Researcher: The target is a GTPase from Oxalobacteraceae, possibly just one domain of it. The site is a strand with neighbouring helices and loops.

Target sequence: MTVPAGGQPAGVNLTITTVVTGPTAGAREAAIHAAIHADSAVHPGMHTAVILEGLADANSPLAECGPEVTVVRIAPGCLCCTGNLVLRVSLNRLLRRPPARLLISLANAEHAGQLRGMLENAPYVGLLTLGTNWHVCLT

Starting minibinder, 66 residues: HLSPKEELAMVERRLEAFMDRELERNSPGSPKARLIIVTPEGRAEFFGMSVKEFERYLKRVVAAAQ

Co-folded model of the target and the binder:
């Protein structure tokens, strides 16, 4: 099975951003971990940021990522409520040192449209390239 | 005593300070950042509240600031 290369956007001006949805936090985190691992094999040293909505899992594979990965965990419900305040603060601080890639694990898929809308507007529209939503299926 | 808009600005400022500290602690070459940690008792590391209490507080402050 061929994993797509980290791609043409690696090292570009804009952060390549994917919103990840799925039925459980574990499924979303496992998928993100696999994608980061595949990217690391193709683009060593690429800076990746991950924003995780969900309770900490003692066995999360993302806890073992190397120094090129920045992980921000946000409590469930805090990503999308209150005008995205917690997300906006987190994102603004991460973008002070823009990563090449950003993945956002969103707990409630019903909020994906609202989240995409926020990310596609100022100030983020000039900072992020937002890809197609990645919906992880249960196995 | 604070107006709703002043309270919202204060909450935002405290979140920014918290995030700056966590990102500094977890700079390149450091362990991964954890900016909001939920304990087994369901407490958030922000403001000394549980996650549920903090979510309710934020909703109230944002609504009042409209």
């Amino acid at each position: 099975m061929t994993v797509p290369a980290g791609g043409q956007p690696a090292g570009v001006n804009l952060t390549i951003t994917t919103v990840v949805t799925g039925p459980t936090a574990g499924a979303r985190e496992a998928a993100i971990h696999a994608a980061i691992h595949a990217d690391s094999a193709v683009h060593p040293g690429m800076h990746t940021a991950v924003i995780l909505e969900g309770l900490a899992d003692a066995n999360s594979p993302l806890a073992e990522c190397g120094p090129e990965v920045t992980v921000v965990r946000i409590a469930p419900g805090c990503l999308c409520c209150t005008g995205n305040l917690v997300l906006r603060v987190s994102l603004n601080r991460l973008l002070r040192r823009p990563p090449a890639r950003l993945l956002i694990s969103l707990a409630n898929a019903e909020h994906a449209g609202q989240l995409r809308g926020m990310l596609e507007n100022a100030p983020y529209v000039g900072l992020l390239t937002l890809g197609t939503n990645w919906h992880v299926c249960l196995t | 005593h604070l107006s709703p808009k002043e309270e919202l600005a204060m909450v935002e400022r405290r979140l920014e300070a918290f995030m700056d500290r966590e990102l500094e602690r977890n700079s390149p070459g450091s362990p991964k950042a954890r900016l909001i940690i939920v304990t087994p008792e369901g407490r958030a590391e922000f403001f000394g509240m549980s996650v549920k209490e903090f979510e309710r507080y934020l909703k109230r402050v944002v609504a009042a600031a409209q």

Modeller: The structures and effects on binding are a prediction model's plausible guesses, and none is measured.

Researcher: Round one changes the binder by p.Lys32Val/p.Leu58Ala. What happens?

Modeller: It is expected to be a weaker binder, so the start remains the working design. Neither design docks convincingly, leaving no contacts to explain these loop and third-helix mutations.

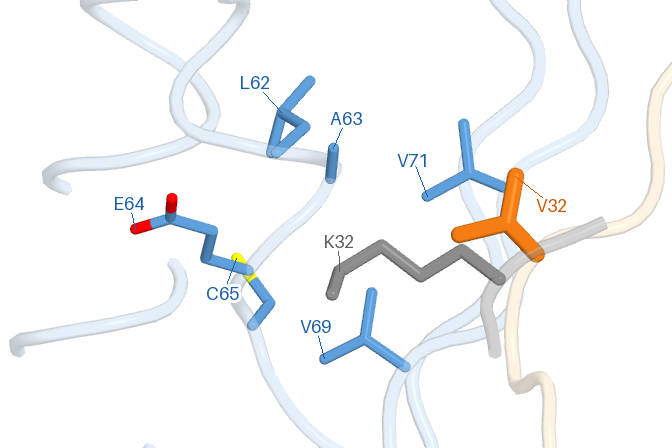
Binder p.Lys32Val near target Ala63, Glu64 and Cys65, with the old side chain gray, the new one orange and target residues blue. Here and below, any dashes link polar atoms that lie close in one sampled model; the text follows the consensus of the predictions, so the two can differ.

Researcher: And p.Glu12Asp/p.Arg34Gln, in the first helix and the strand?

Modeller: Again we expect a weaker binder. The placement is still too uncertain to say why.

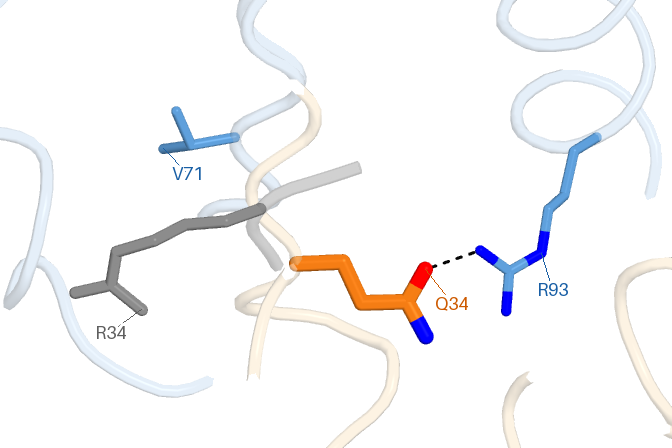
Binder p.Arg34Gln with target Val71 and Arg93.

Researcher: What about p.Val38Leu, in the strand?

Modeller: This is expected to be a much stronger binder, and becomes the working design. A credible pose appears, with Leu38 against target Val72 and Ile74 and its backbone hydrogen-bonded to target Arg73. Leucine's extra reach probably lets it fill a hydrophobic patch that valine cannot.

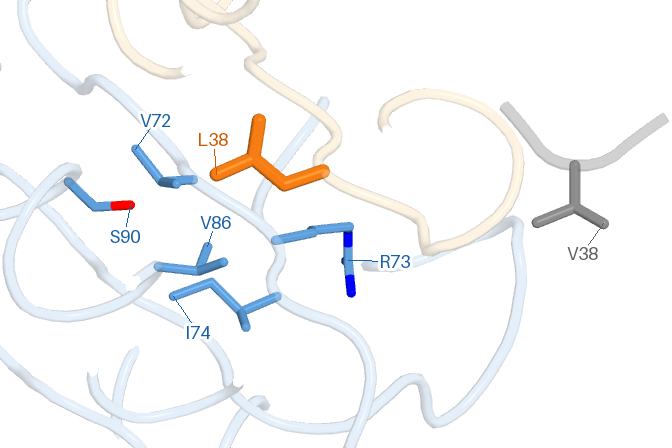
Binder p.Val38Leu with target Val72, Arg73 and Ile74, the old binder overlaid on the new pose.

Researcher: Round four is p.Glu12Met/p.Arg43Met.

Modeller: A much stronger binder is expected, and both mutations carry forward. Met12 keeps glutamate's packing against target Leu85 and Val89, though the salt bridge to target Arg88 goes. In the second helix, Arg43 only grazed target Val86, whereas Met43 rests on it and on Cys78. Target Ala75 also gains a backbone hydrogen bond from binder Leu38 and packing from Thr39. Uncharged chains plausibly suit this greasy surface, but neither mutation can take sole credit.

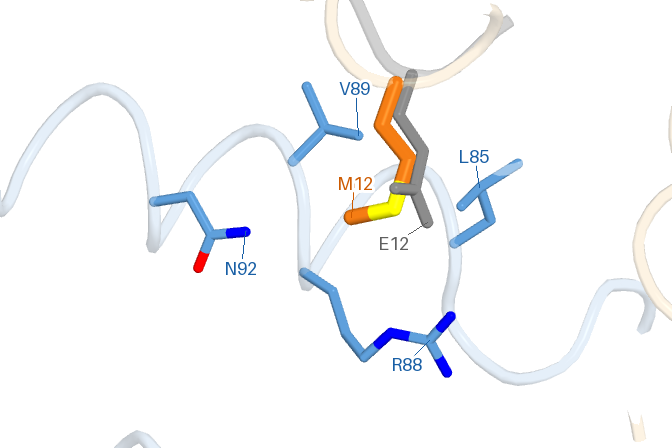
Binder p.Glu12Met with target Leu85, Arg88 and Val89.

Researcher: Does p.His1Asn matter?

Modeller: Predicted binding is essentially unchanged. Neither residue at this end of the chain makes lasting contact with the target, and His1 stays.

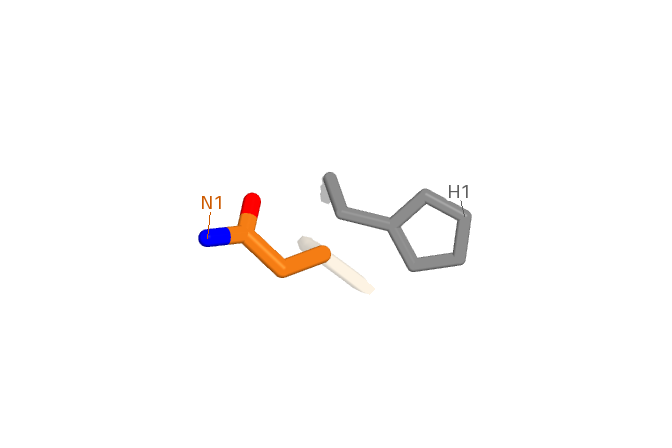
Binder p.His1Asn, with no target residue close enough to draw.

Researcher: How does p.Glu16Trp/p.Pro40Ile fare?

Modeller: It is expected to bind about as well, and is not adopted. In the first helix, Trp16 trades a salt bridge with target Arg96 for packing against Asn92, Arg93 and Arg96. In the second, Pro40 sat against target Cys78, while Ile40 just brushes Ala75. Binder Thr39 leaves target Ala75 and binder Leu58 meets target Thr82. Gains and losses may cancel.

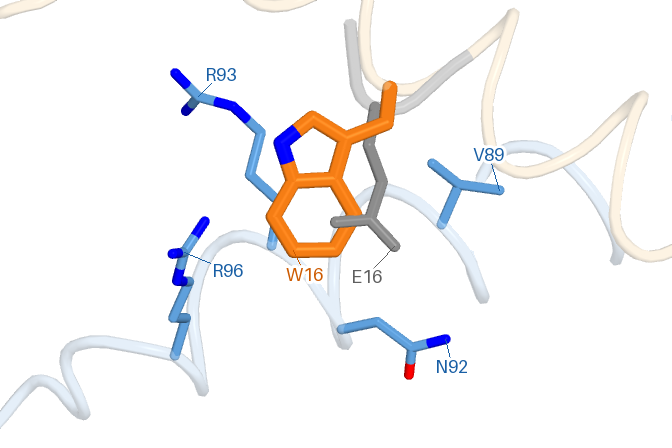
Binder p.Glu16Trp with target Asn92, Arg93 and Arg96.

Researcher: Next is p.Leu15Val/p.Leu38Glu.

Modeller: That is expected to be a far weaker binder. Val15, in the first helix, still reaches target Val89 but no longer Leu85. Glu38 keeps the backbone hydrogen bonds but loses leucine's packing on target Val72, Ile74 and Val86. A charge is probably unwelcome there, although the shortened residue 15 may contribute.

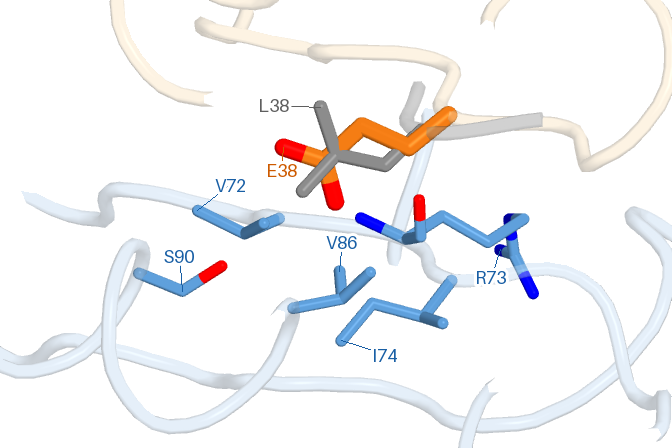
Binder p.Leu38Glu with target Val72, Ile74 and Val86.

Researcher: And p.Ala33Met/p.Leu38His?

Modeller: Here too the expectation is a much weaker binder. His38 loses the same hydrophobic packing. In the loop, Ala33 hydrogen-bonded to the backbone of target Cys65 and Gly66 and nestled against Cys65 and Val69; Met33 merely skims target Thr70. Binder Arg34 and Ile36 lose contacts with the target strand too, so the bulkier loop residue may be prising the strands apart.

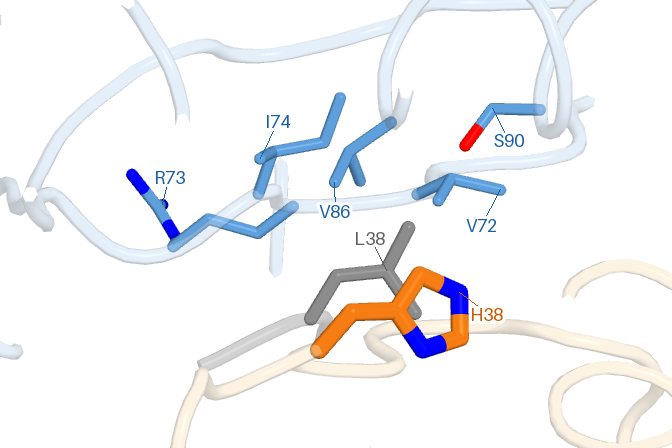
Binder p.Leu38His with target Val72, Ile74 and Val86.

Researcher: Round nine brings p.Ile36Leu/p.Glu55Arg.

Modeller: No real change in binding is expected, and the working design stands. Like isoleucine, Leu36 lies against target Val72 and hydrogen-bonds to the backbone of Val71 and Arg73. Third-helix residue 55 goes from no stable contact to a glancing one with target Gly77.

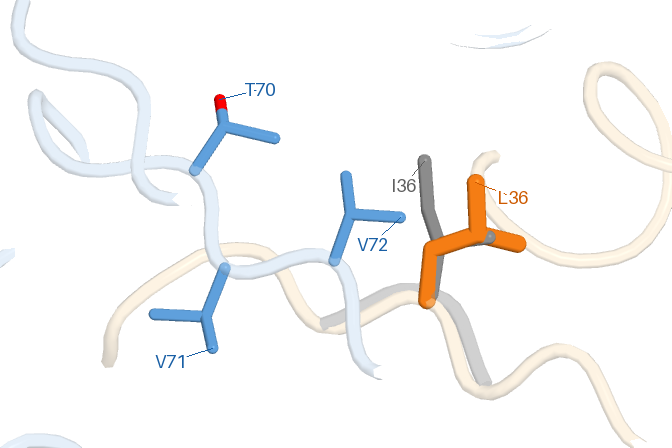
Binder p.Ile36Leu with target Thr70, Val71 and Val72.

Researcher: What does p.Leu38Met do alone?

Modeller: It is expected to be an equally good binder, so Leu38 stays. Methionine retains the backbone bonds and the packing on target Ile74 and Val86, though not Val72. Another long, nonpolar chain apparently serves here.

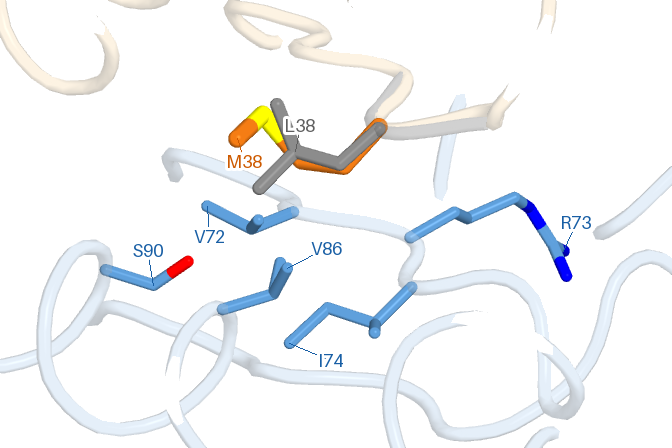
Binder p.Leu38Met with target Val72, Ile74 and Val86.

Researcher: And p.Lys32Ala/p.Glu55Asp?

Modeller: Predicted binding stays about level, and neither is kept. Lysine and alanine both just skirt the target loop from Cys65 to Pro67, and neither acid at 55 holds on to the target.

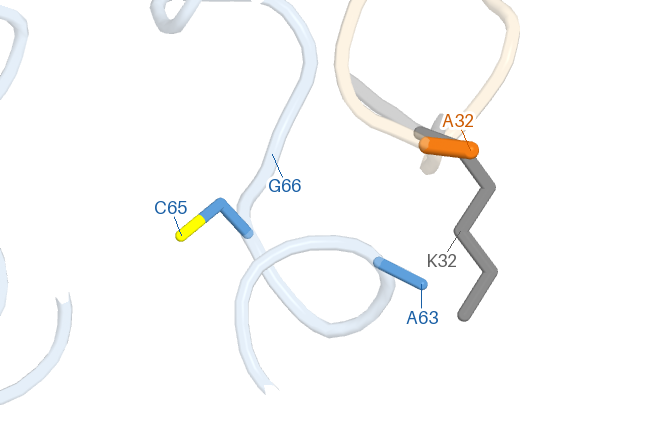
Binder p.Lys32Ala with target Ala63, Cys65 and Gly66.

Researcher: Round twelve is p.Val11Ala/p.Met43Thr.

Modeller: We expect a weaker binder. In the first helix, Ala11 loses valine's light touch on target Leu85. Thr43 gives up methionine's packing on target Cys78 and Val86, and binder Leu38 also loses Val86. The shorter side chains seem to leave this patch uncovered.

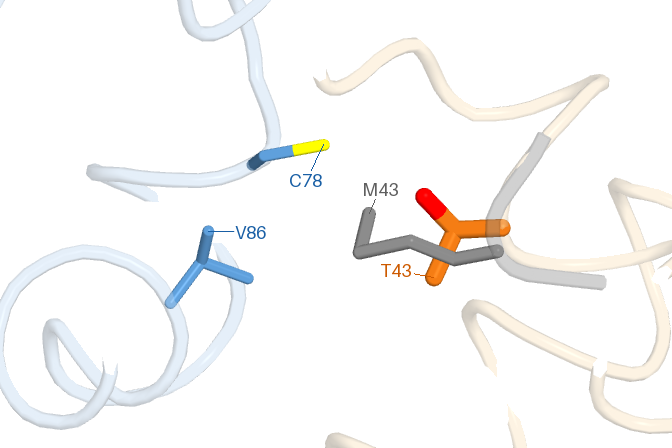
Binder p.Met43Thr with target Cys78 and Val86.

Researcher: What of p.Leu8Arg/p.Val11Tyr, both in the first helix?

Modeller: A far weaker binder is expected. Arg8 still lies against target Leu85, and Tyr11 now presses on it. However, binder Leu15 shifts from target Leu85 to Val86, binder Met19 leaves target Val89, and the salt bridge from binder Glu16 to target Arg96 breaks. The added bulk or charge may displace the helix, outweighing new third-helix contacts.

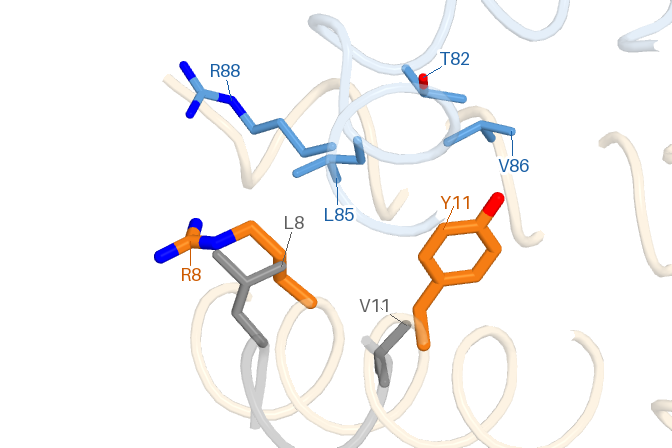
Binder p.Leu8Arg/p.Val11Tyr with target Thr82, Leu85, Val86 and Arg88.

Researcher: Then p.Met12Arg/p.Leu35Arg?

Modeller: This is also expected to be a much weaker binder. Arg12 keeps target Leu85 but loses Val89. In the strand, Arg35 abandons leucine's contacts with target Val71 and Arg73 for Ala63. Binder Met19 and Leu38 lose packing too, and Glu16 switches from target Arg96 to Arg93. Positive charges likely sit poorly on hydrophobic patches bordered by arginines.

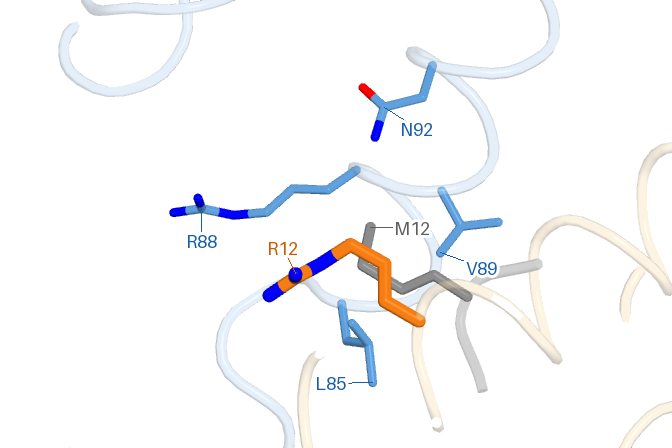
Binder p.Met12Arg with target Leu85, Arg88 and Val89.

Researcher: How about p.Glu16Asn/p.Leu38Glu?

Modeller: The prediction is a far weaker binder. The pose changes, and neither new residue holds the target: the salt bridge to target Arg96 is gone, as are Leu38's packing and backbone bonds. That fits a charge being unsuitable at 38, though Asn16 may share the blame.

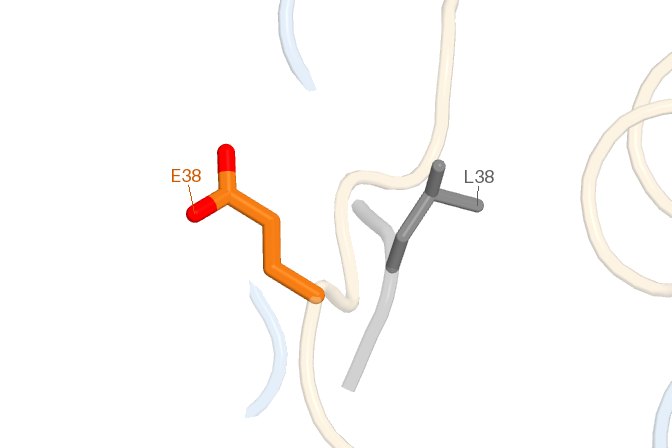
Binder p.Leu38Glu, the old binder overlaid on the new pose, with no target residue close enough to draw.

Researcher: Round sixteen is p.Leu23Glu/p.Pro31Ser.

Modeller: It is expected to be a stronger binder, and both mutations join the working design. Leu23, in the first helix, hardly reached target Thr70 and Arg93, whereas Glu23 forms a salt bridge with Arg93. Ser31 brushes the target loop from Cys65 to Pro67 just as proline did. The charge pair is the likelier cause, but it is not tested alone.

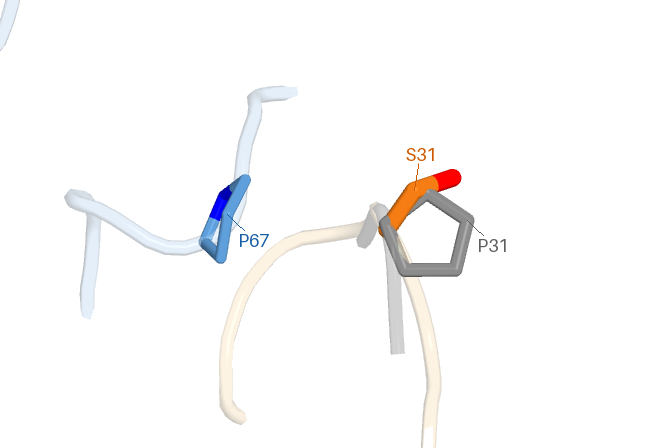
Binder p.Pro31Ser with target Pro67.

Researcher: And p.Leu15Phe?

Modeller: A weaker binder is expected. The ring keeps target Val89 but moves from Leu85 to Val86, which binder Leu38 and Met43 both lose, while binder Thr39 leaves target Ala75. Phenylalanine probably crowds its neighbours out.

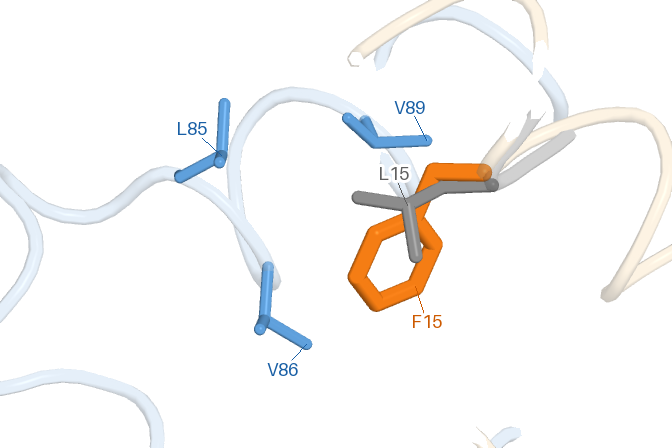
Binder p.Leu15Phe with target Leu85, Val86 and Val89.

Researcher: Which design comes out best?

Modeller: The one from round sixteen, carrying p.Glu12Met/p.Leu23Glu/p.Pro31Ser/p.Val38Leu/p.Arg43Met. It has a confidently modelled interface and is expected to be a much stronger binder than the start.

Its sequence is: HLSPKEELAMVMRRLEAFMDREEERNSPGSSKARLIILTPEGMAEFFGMSVKEFERYLKRVVAAAQ

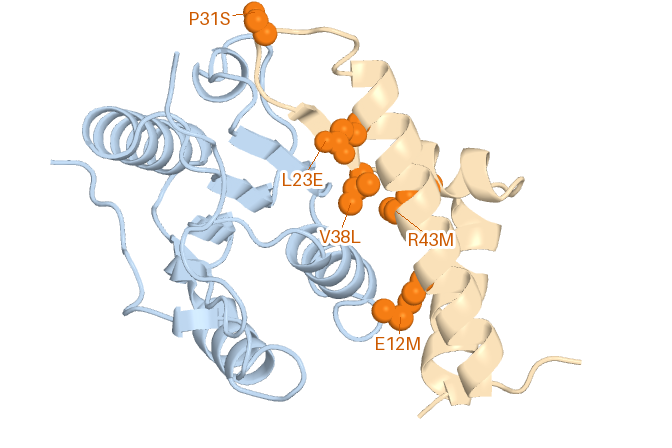
The final complex, target pale blue and binder pale orange, with side chains that differ from the start as orange spheres.

Researcher: So what does this target want from a binder?

Modeller: The predictions favor a strand paired backbone to backbone with target Val69 to Ala75, through binder residues 34, 36 and 38. Position 38 needs a long nonpolar side chain, leucine or methionine, against target Ile74 and Val86. Isoleucine or leucine serves at 36, and small Ala33 fits the adjoining loop.

They also favor flexible hydrophobic residues over the target's Leu85, Val86 and Val89, supplied by binder Leu8, Met12, Leu15, Met19 and Met43, with Leu58 and Val62 alongside. At the rim, acidic binder residues 16, 20 and 23 pair with target Arg96 and Arg93, though tryptophan appears tolerable at 16.

Phenylalanine at 15 and valine at 38 are disfavored. Judging from paired mutations, so are glutamate or histidine at 38, arginine at 8, 12 or 35, bulk at 11 or 33, and a short side chain at 43.